An arginine on a strand of Holliday junction resolvase, an enzyme that cuts four-way DNA junctions, lay between the end of a helix and a loop carrying proline and phenylalanine. A nanobody was designed against this patch. All structures here were computed, and each effect on binding reflects a prediction model's assessment of the interface rather than a measurement.

Target sequence: MAMRGYYGEKRRINEMRKAGWIGFRLTGTVGDLSYGADVVFLRRNPFNGEIEVRIEQIKFTSKDVYYFDKRARSEWKRLRKLSEKLKIPCYFVVYFKNKGKVVLKVNGEPPKSVRL

Starting nanobody: DVQLVESGGGSVQAGGSLRLSCAASGKTISNYAMGWFRQAPGKEREGVAAGISLDGSTYYADSVKGRFTVSLDNAENTVYLQMNSLKPEDTALYYCAALDLEKSPYPTPEGWNYWGQGTQVTVSS

Computed backbone of the complex, before any changes:
Amino acid sequence: MAMRGYYGEKRRINEMRKAGWIGFRLTGTVGDLSYGADVVFLRRNPFNGEIEVRIEQIKFTSKDVYYFDKRARSEWKRLRKLSEKLKIPCYFVVYFKNKGKVVLKVNGEPPKSVRL
Amino acid sequence: DVQLVESGGGSVQAGGSLRLSCAASGKTISNYAMGWFRQAPGKEREGVAAGISLDGSTYYADSVKGRFTVSLDNAENTVYLQMNSLKPEDTALYYCAALDLEKSPYPTPEGWNYWGQGTQVTVSS
């Protein structure tokens, strides 16, 4: 739970607020430790008024490419299981320092790496 | 302040296709949820499809899933509804609508405040 993770989570919550999402950080909770989940987002679905939920793992890198190491692959697989169990979409969001981000829906196997 | 004008309606035989367009002016659609709604005579207005370009979300009524596709073109400030495999039950006046994400931090179905005039779609058997 490095300082880098906190800044990425805060940045993501602020961005998603512009689309009406309310984000709750899970860092240091059972959600983070057991399921690899950093933030849960809630919103009313503007189409039907039902509660809409999405869950994100947020990564930050200063490099031009993000490699899925053993830890990241484990987090992906745990999130995938959670998504399948609860029928809630889960994502990996990777911020590239001073550039942009890649948003990956969690299904199947993780990629070996991602870049902008 | 956003103004919406629908086009592309018309008459078609069952199984046919139509593409509806909704040109927006006054504001960019990038800060809005954009939706298609329809109302048949004697029936309540119902949601058909919607999209939010800001986060990539799309939504569809169960009755149109797999047949209709909503898309948003920020560069042309236009929203489209591609309607395939049309059925007589799709006959209705179709409305484009917008929900201002900046003014509605909790978007709800009641927040669709901007509406076009509608374009008629008639599907004959």
């Amino acid at each position: 739970m490095a300082m880098r993770g906190y800044y990425g989570e805060k940045r993501r919550i602020n961005e998603m607020r512009k689309a009406g999402w309310i984000g709750f950080r899970l860092t240091g909770t059972v959600g983070d430790l057991s399921y690899g989940a950093d933030v849960v987002f809630l919103r009313r679905n503007p189409f039907n008024g039902e509660i809409e939920v999405r869950i994100e793992q947020i990564k930050f890198t200063s490099k031009d490419v993000y490699y899925f190491d053993k830890r990241a692959r484990s987090e992906w697989k745990r999130l995938r299981k959670l998504s399948e169990k609860l029928k809630i979409p889960c994502y990996f969001v990777v911020y590239f320092k001073n550039k942009g981000k890649v948003v990956l829906k969690v299904n199947g196997e993780p990629p070996k790496s991602v870049r902008l | 302040d956003v103004q919406l004008v629908e086009s592309g309606g018309g008459s078609v035989q069952a199984g046919g296709s139509l593409r509806l367009s909704c040109a927006a002016s006054g504001k960019t659609i990038s800060n809005y949820a954009m939706g298609w709604f329809r109302q048949a005579p004697g029936k309540e207005r119902e949601g058909v499809a919607a999209g939010i370009s800001l986060d990539g979300s799309t939504y569809y009524a169960d009755s149109v899933k797999g047949r209709f596709t909503v898309s948003l073109d920020n560069a042309e400030n236009t929203v489209y509804l591609q309607m395939n495999s049309l059925k007589p039950e799709d006959t209705a006046l179709y409305y484009c609508a917008a929900l201002d994400l900046e003014k509605s931090p909790y978007p709800t179905p009641e927040g669709w405040n901007y509406w076009g005039q509608g374009t008629q779609v008639t599907v004959s058997s």

Numbering runs sequentially along each chain, not by an antibody scheme. The nanobody's CDR2 faced the target's Arg43 and its surroundings, while CDR3 lay along the stretch from Arg44 to Gly49. Every replacement was made in the binder, and each candidate was built on and compared with the best design so far, the incumbent.

The first candidate, P109Y, replaced a CDR3 proline resting against the target's Asn48 and Gly49. Predicted binding was essentially unchanged, and the start remained the incumbent. The tyrosine only grazed Gly49, so its larger ring apparently found little to use.

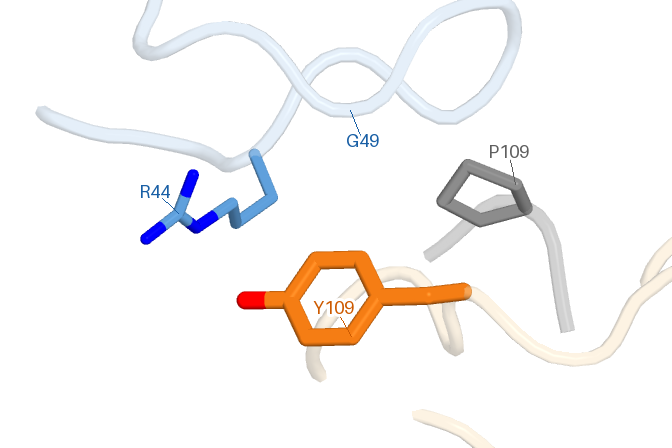
P109Y near target Arg44 and Gly49, with the old side chain gray, the new one orange and target residues blue. Throughout, dashed lines are the polar contacts of just the one model drawn; the text counts only contacts that most of the models share.

L101Y and P107S came together in CDR3, where the leucine had brushed the target's Lys18 and Ala19 and the proline had lain against Gly20 and Arg43. The calculation had no real preference, and the incumbent stayed. Tyr101 spread over target Ala19, Gly20, Arg43 and Pro46, while Ser107 met Arg44. The tyrosine may simply have taken over surface that the proline gave up.

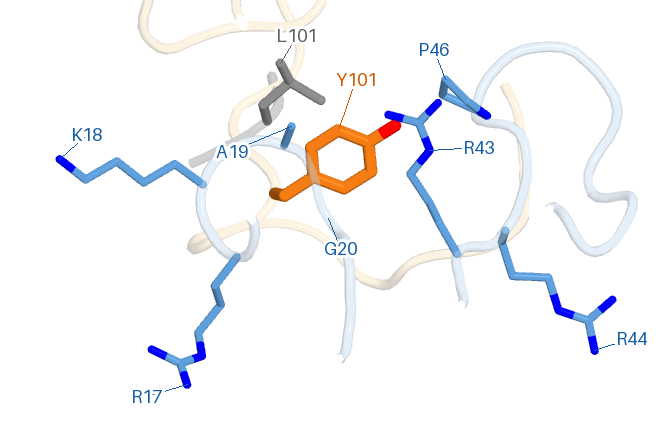
L101Y with target Arg17 to Gly20, Arg43, Arg44 and Pro46.

Next came L54K, D55V, P107W and P109V. Besides both prolines, this removed CDR2's Leu54, which touched the target's Lys18 and Ala19, and Asp55, which hydrogen-bonded to Trp21 and formed a salt bridge with Arg43. Predicted affinity fell sharply. The model could not place the binder reliably. Losing an acid and adding a lysine beside basic target residues was a plausible cause, though no replacement could be singled out.

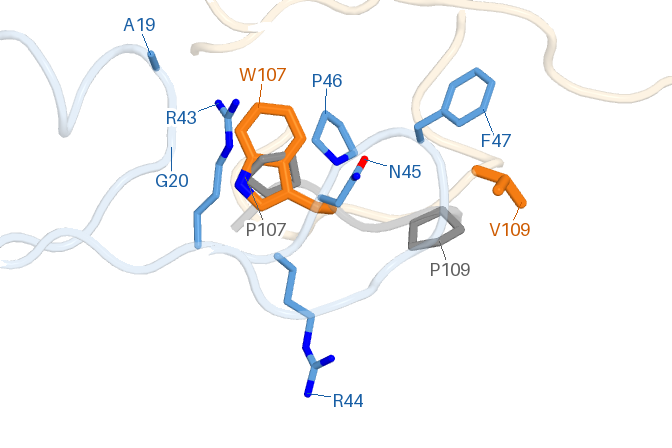
P107W and P109V with target Ala19, Gly20 and Arg43 to Phe47.

Another candidate combined A50F, I52Q, Y59Q and W112I. Ala50 had touched the target's Phe47, and Ile52 had skimmed Arg43 and Pro46. Tyr59 had hydrogen-bonded to target Arg43 and Glu52 while lying along Asn45 to Phe47, and Trp112 had covered Pro46 and bonded to its backbone. The set was strongly disfavored by the calculation. No dependable pose emerged, perhaps because two aromatic supports for the target loop vanished at once.

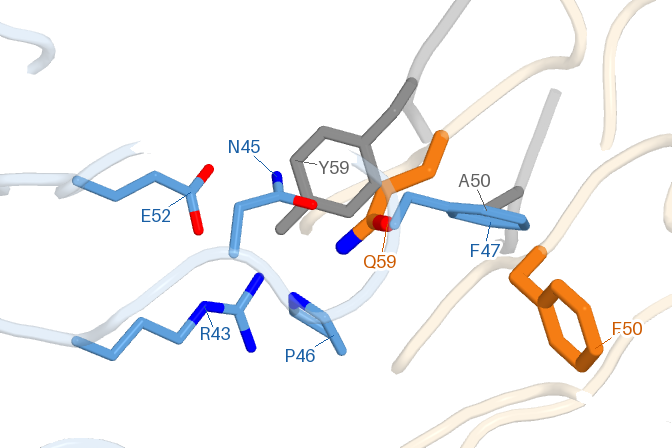
Y59Q and A50F with target Arg43, Asn45 to Phe47 and Glu52.

A50L with S57K changed the alanine beside target Phe47 and a CDR2 serine hydrogen-bonded to Arg43. Predicted affinity held level, so neither was kept. Leu50 reached both Pro46 and Phe47, and binder Glu102 paired with target Arg17. However, Lys57 made only glancing contact, and binder Trp112 lost its backbone bond, so gains and losses may have cancelled.

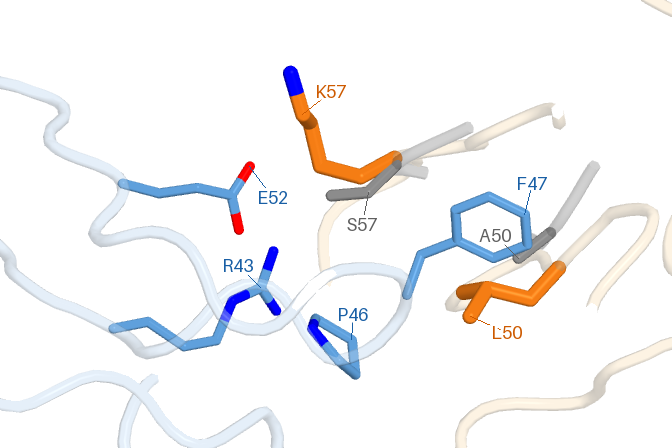
S57K and A50L with target Arg43, Pro46, Phe47 and Glu52.

I52V and W112Y shrank the isoleucine that skimmed target Arg43 and Pro46 and the tryptophan bonded to Pro46's backbone. Predicted binding was stronger, and this became the incumbent. Tyr112 preserved the hydrogen bond, and Val52 still made only light contact. Binder Ala33 now met target Pro46, and Glu102 met Lys18, suggesting that smaller side chains let the surfaces settle together.

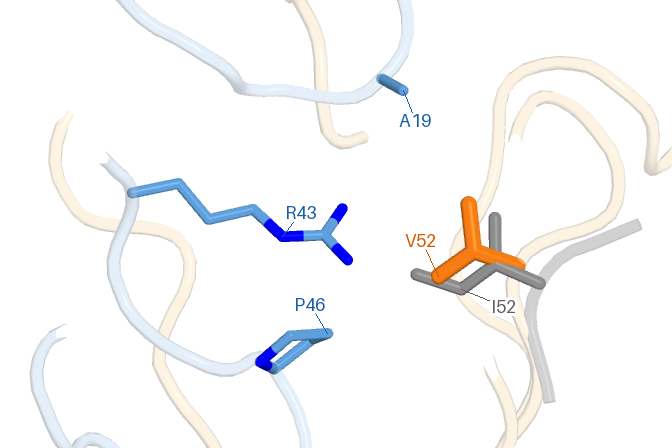
I52V with target Ala19, Arg43 and Pro46.

S57D put an acid in place of the serine bonded to target Arg43. The calculation was indifferent, and serine stayed. Asp57 formed a salt bridge with Arg43 but also sat near the target's Glu52, where repulsion probably offset the attraction.

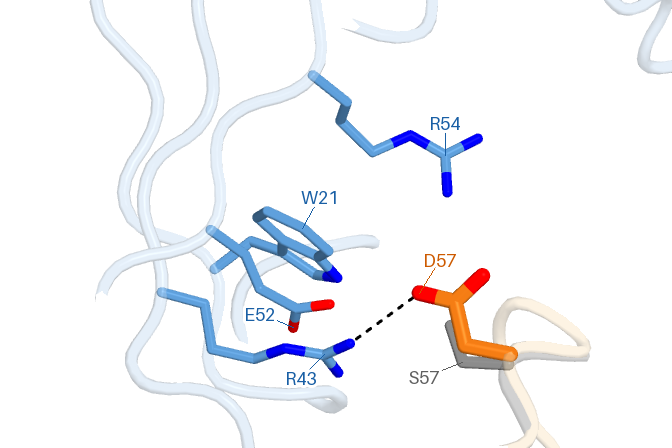
S57D with target Trp21, Arg43, Glu52 and Arg54.

S53A altered a CDR2 serine with no consistent target contact. It was predicted to boost binding and was carried forward. The alanine made no lasting contact either, so the contacts did not explain the gain. An effect on loop shape was one possibility.

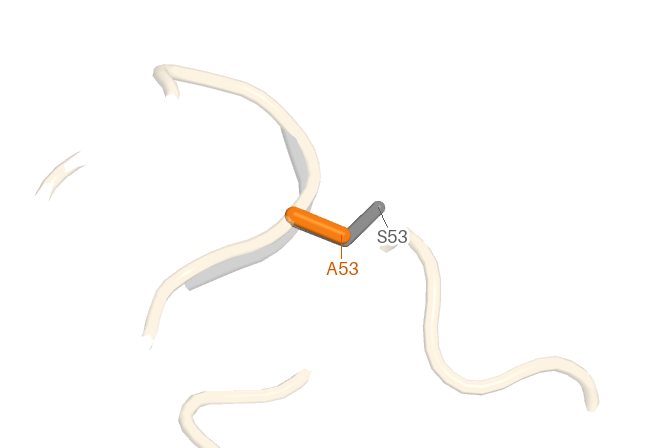
S53A, with no target residue close enough to be drawn.

D55F, made alone, exchanged the aspartate that engaged target Trp21 and Arg43 for phenylalanine. Predicted binding was far weaker, with no trustworthy placement of the binder. A phenyl ring can neither pair with arginine's charge nor accept a conventional hydrogen bond, which likely explained the loss.

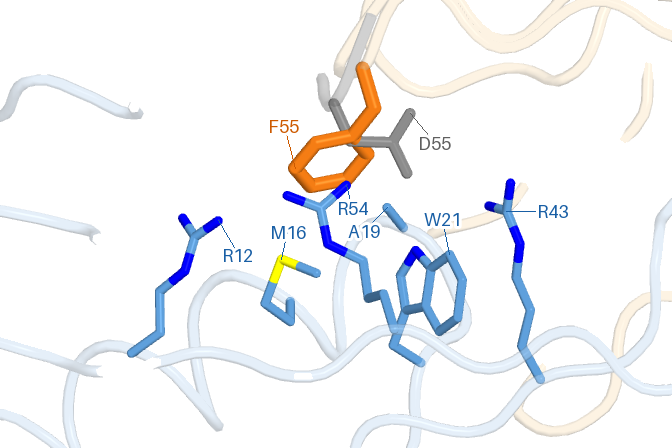
D55F with target Arg12, Met16, Ala19, Trp21, Arg43 and Arg54.

N31T, G56E, P105K and T108G spanned all three CDRs. Asn31 had grazed the target's Lys18, Thr108 had rested on Arg44 and Gly49, and Gly56 and Pro105 had no regular partners. Predicted affinity rose, and all four entered the incumbent. Thr31 sat more firmly against Lys18, Gly108 lightly touched Arg44 to Pro46, and Glu56 and Lys105 made no persistent contact. Binder Glu110 gained a salt bridge to target Arg44. Trimming position 108 may have allowed that pairing, but no replacement was tested separately.

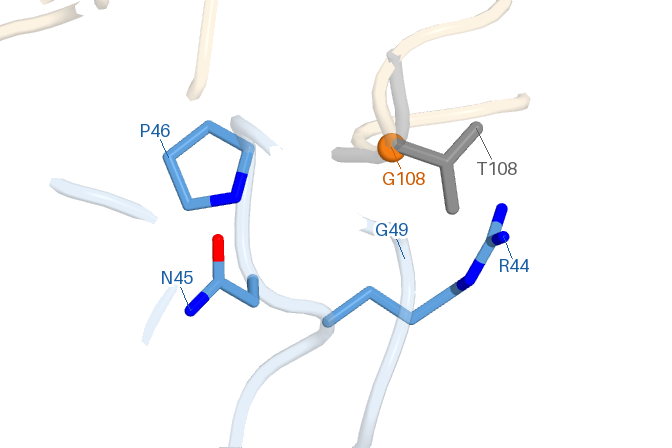
T108G with target Arg44 to Pro46 and Gly49.

D55Q, Y59D, L101V and G108Y followed. They replaced the aspartate and tyrosine bonded to target Arg43, a leucine against Ala19 and the glycine skimming Arg44 to Pro46. The combination was predicted to diminish binding greatly. Tyr108 covered target Pro46 to Gly49 and Val101 touched Ala19 and Gly20, but Gln55 merely leaned on Ala19, and Asp59 reached only Asn45 and Phe47. Binder Ser57 also let go of Arg43. The added packing apparently could not replace the polar network around that arginine.

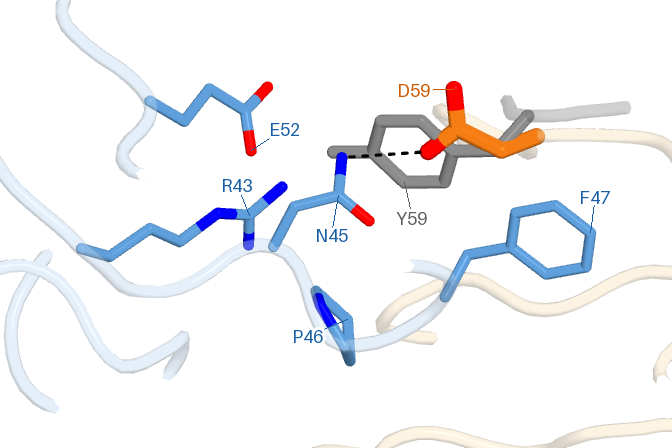
Y59D with target Arg43, Asn45 to Phe47 and Glu52.

Y59N and L99K replaced the tyrosine spanning target Arg43, Glu52 and the loop between them, along with a CDR3 leucine against Pro46. Predicted binding was weaker. Asn59 bonded to Asn45 and touched Phe47 but seemed too short to reach the tyrosine's charged partners. Lys99 found no stable contact, and binder Glu110 lost its bridge to Arg44. Either replacement could have been responsible.

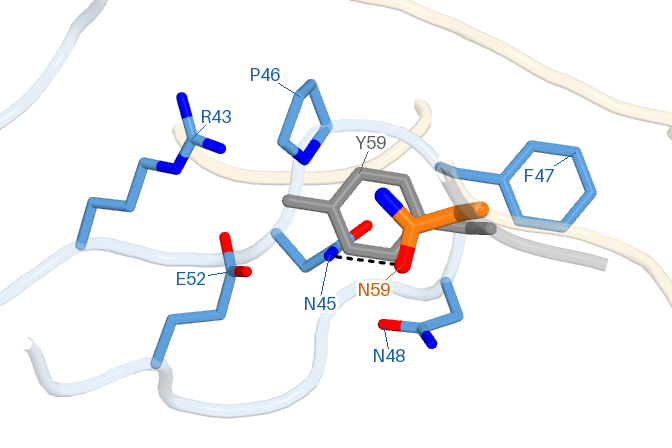
Y59N with target Arg43, Asn45 to Asn48 and Glu52.

V52D and P109L changed the valine lightly touching target Ala19, Arg43 and Pro46 and the proline now lying along Phe47 to Gly49. The calculation heavily disfavored the pair. Asp52 gained a salt bridge to Arg43, and binder Asp55 gained one to target Arg54. Yet Leu109 retained only Phe47, and binder Thr31, Ser57 and Leu99 lost contacts. The new charge pairs may have come at the expense of overall fit.

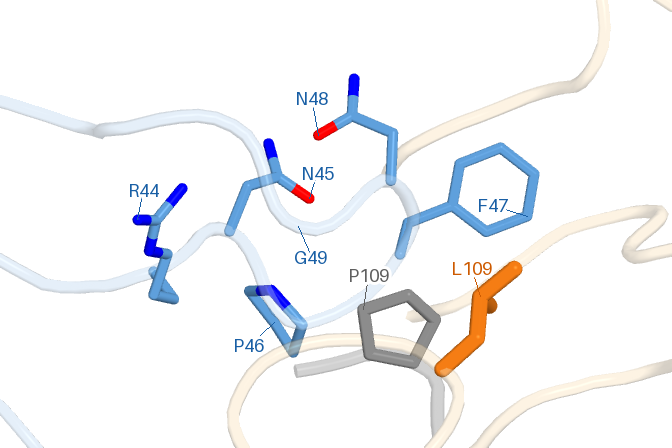
P109L with target Arg44 to Gly49.

D55W, L99F, L101F and P109V put hydrophobic replacements at the aspartate paired with target Arg43, the leucines on Pro46 and Ala19, and the proline along Phe47 to Gly49. Predicted affinity fell steeply. Phe99 kept Pro46 and Phe101 broadened its coverage, but Trp55 and Val109 had no lasting partners, and binder Thr31, Leu54 and Glu102 all left target Lys18. Given D55F, losing the aspartate could have been enough.

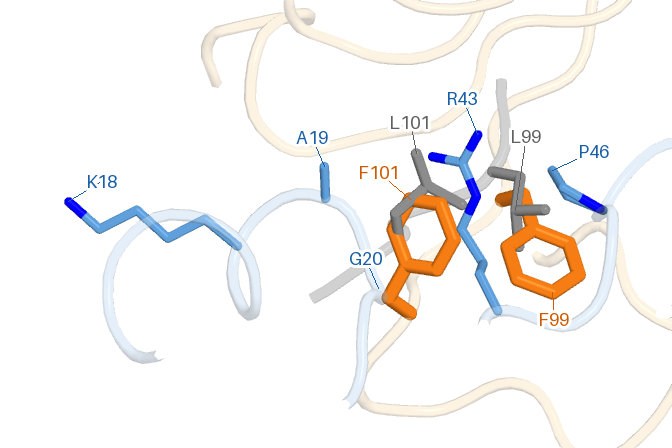
L101F and L99F with target Lys18 to Gly20, Arg43 and Pro46.

V52I restored the original isoleucine where valine grazed target Ala19, Arg43 and Pro46. This was predicted to diminish binding, so valine remained. Isoleucine made the same faint contacts, but binder Thr31 lost target Lys18. The extra carbon may have nudged neighboring loops, and the result suggested that I52V had contributed to the earlier gain.

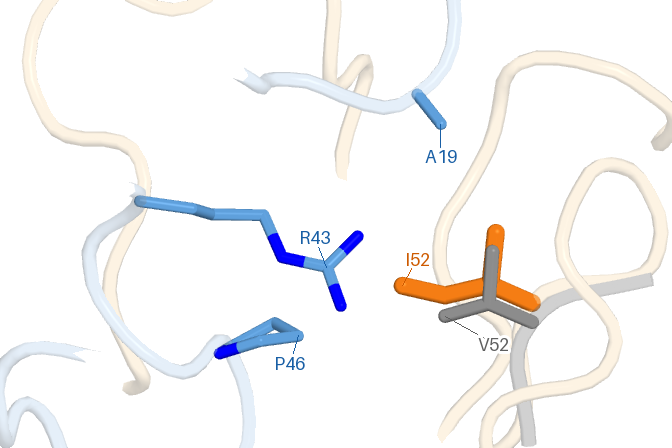
V52I with target Ala19, Arg43 and Pro46.

L54K, D55G, S57H and G108L replaced the leucine against target Lys18 and Ala19, the aspartate and serine bonded to Arg43, and the glycine beside Arg44. Predicted binding was much weaker, and the model settled on no credible arrangement. Blame could not be divided, but every candidate lacking Asp55 had fared similarly.

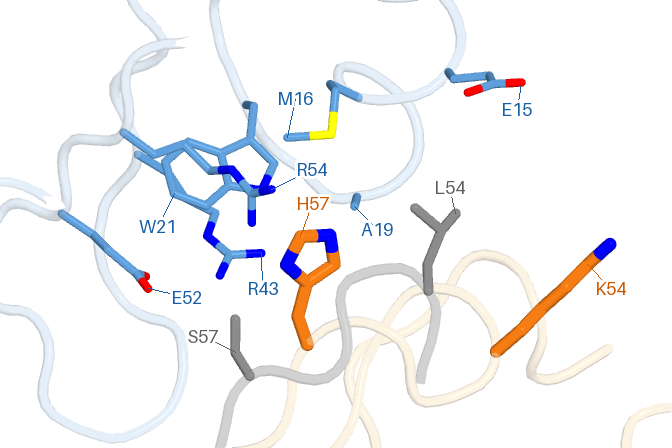
S57H and L54K with target Glu15, Met16, Ala19, Trp21, Arg43, Glu52 and Arg54.

The best design overall carried N31T, I52V, S53A, G56E, P105K, T108G and W112Y. Its interface was confidently modelled, and its predicted binding was far stronger than the start's.

Final nanobody: DVQLVESGGGSVQAGGSLRLSCAASGKTISTYAMGWFRQAPGKEREGVAAGVALDESTYYADSVKGRFTVSLDNAENTVYLQMNSLKPEDTALYYCAALDLEKSKYPGPEGYNYWGQGTQVTVSS

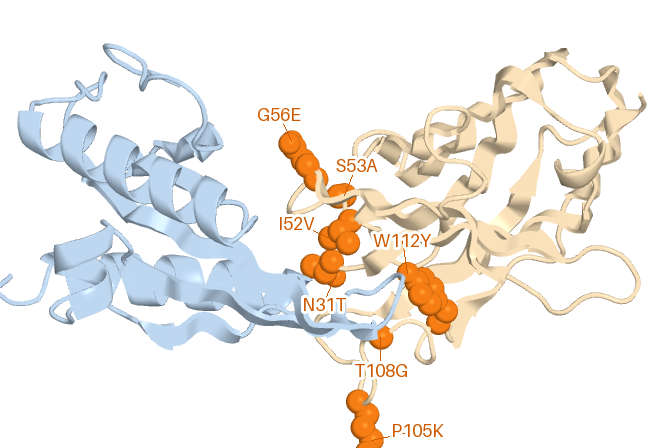
The whole final complex, with the target pale blue, the binder pale orange and side chains differing from the start as orange spheres.

Above all, the predictions favored an aspartate at binder position 55, engaging the target's Arg43 and Trp21. They also favored keeping Tyr59, long enough to reach target Arg43 and Glu52 while lining the Pro46 and Phe47 loop, although it was never replaced alone. Position 57 was more tolerant, and valine was preferred to isoleucine at 52, as was alanine to serine at 53.

In the best model, binder Ala33, Ala50, Leu99, Pro109 and Tyr112 gave the target loop a largely nonpolar cradle, with Tyr112 also bonding to its backbone. Binder Thr31, Leu54, Leu101 and Glu102 covered the helix end at Lys18 and Ala19, and Glu110 paired with target Arg44. The calculations argued against trading away the polar contacts at 55 and 59, and gave no reward for added bulk or extra acids crowded around Arg43.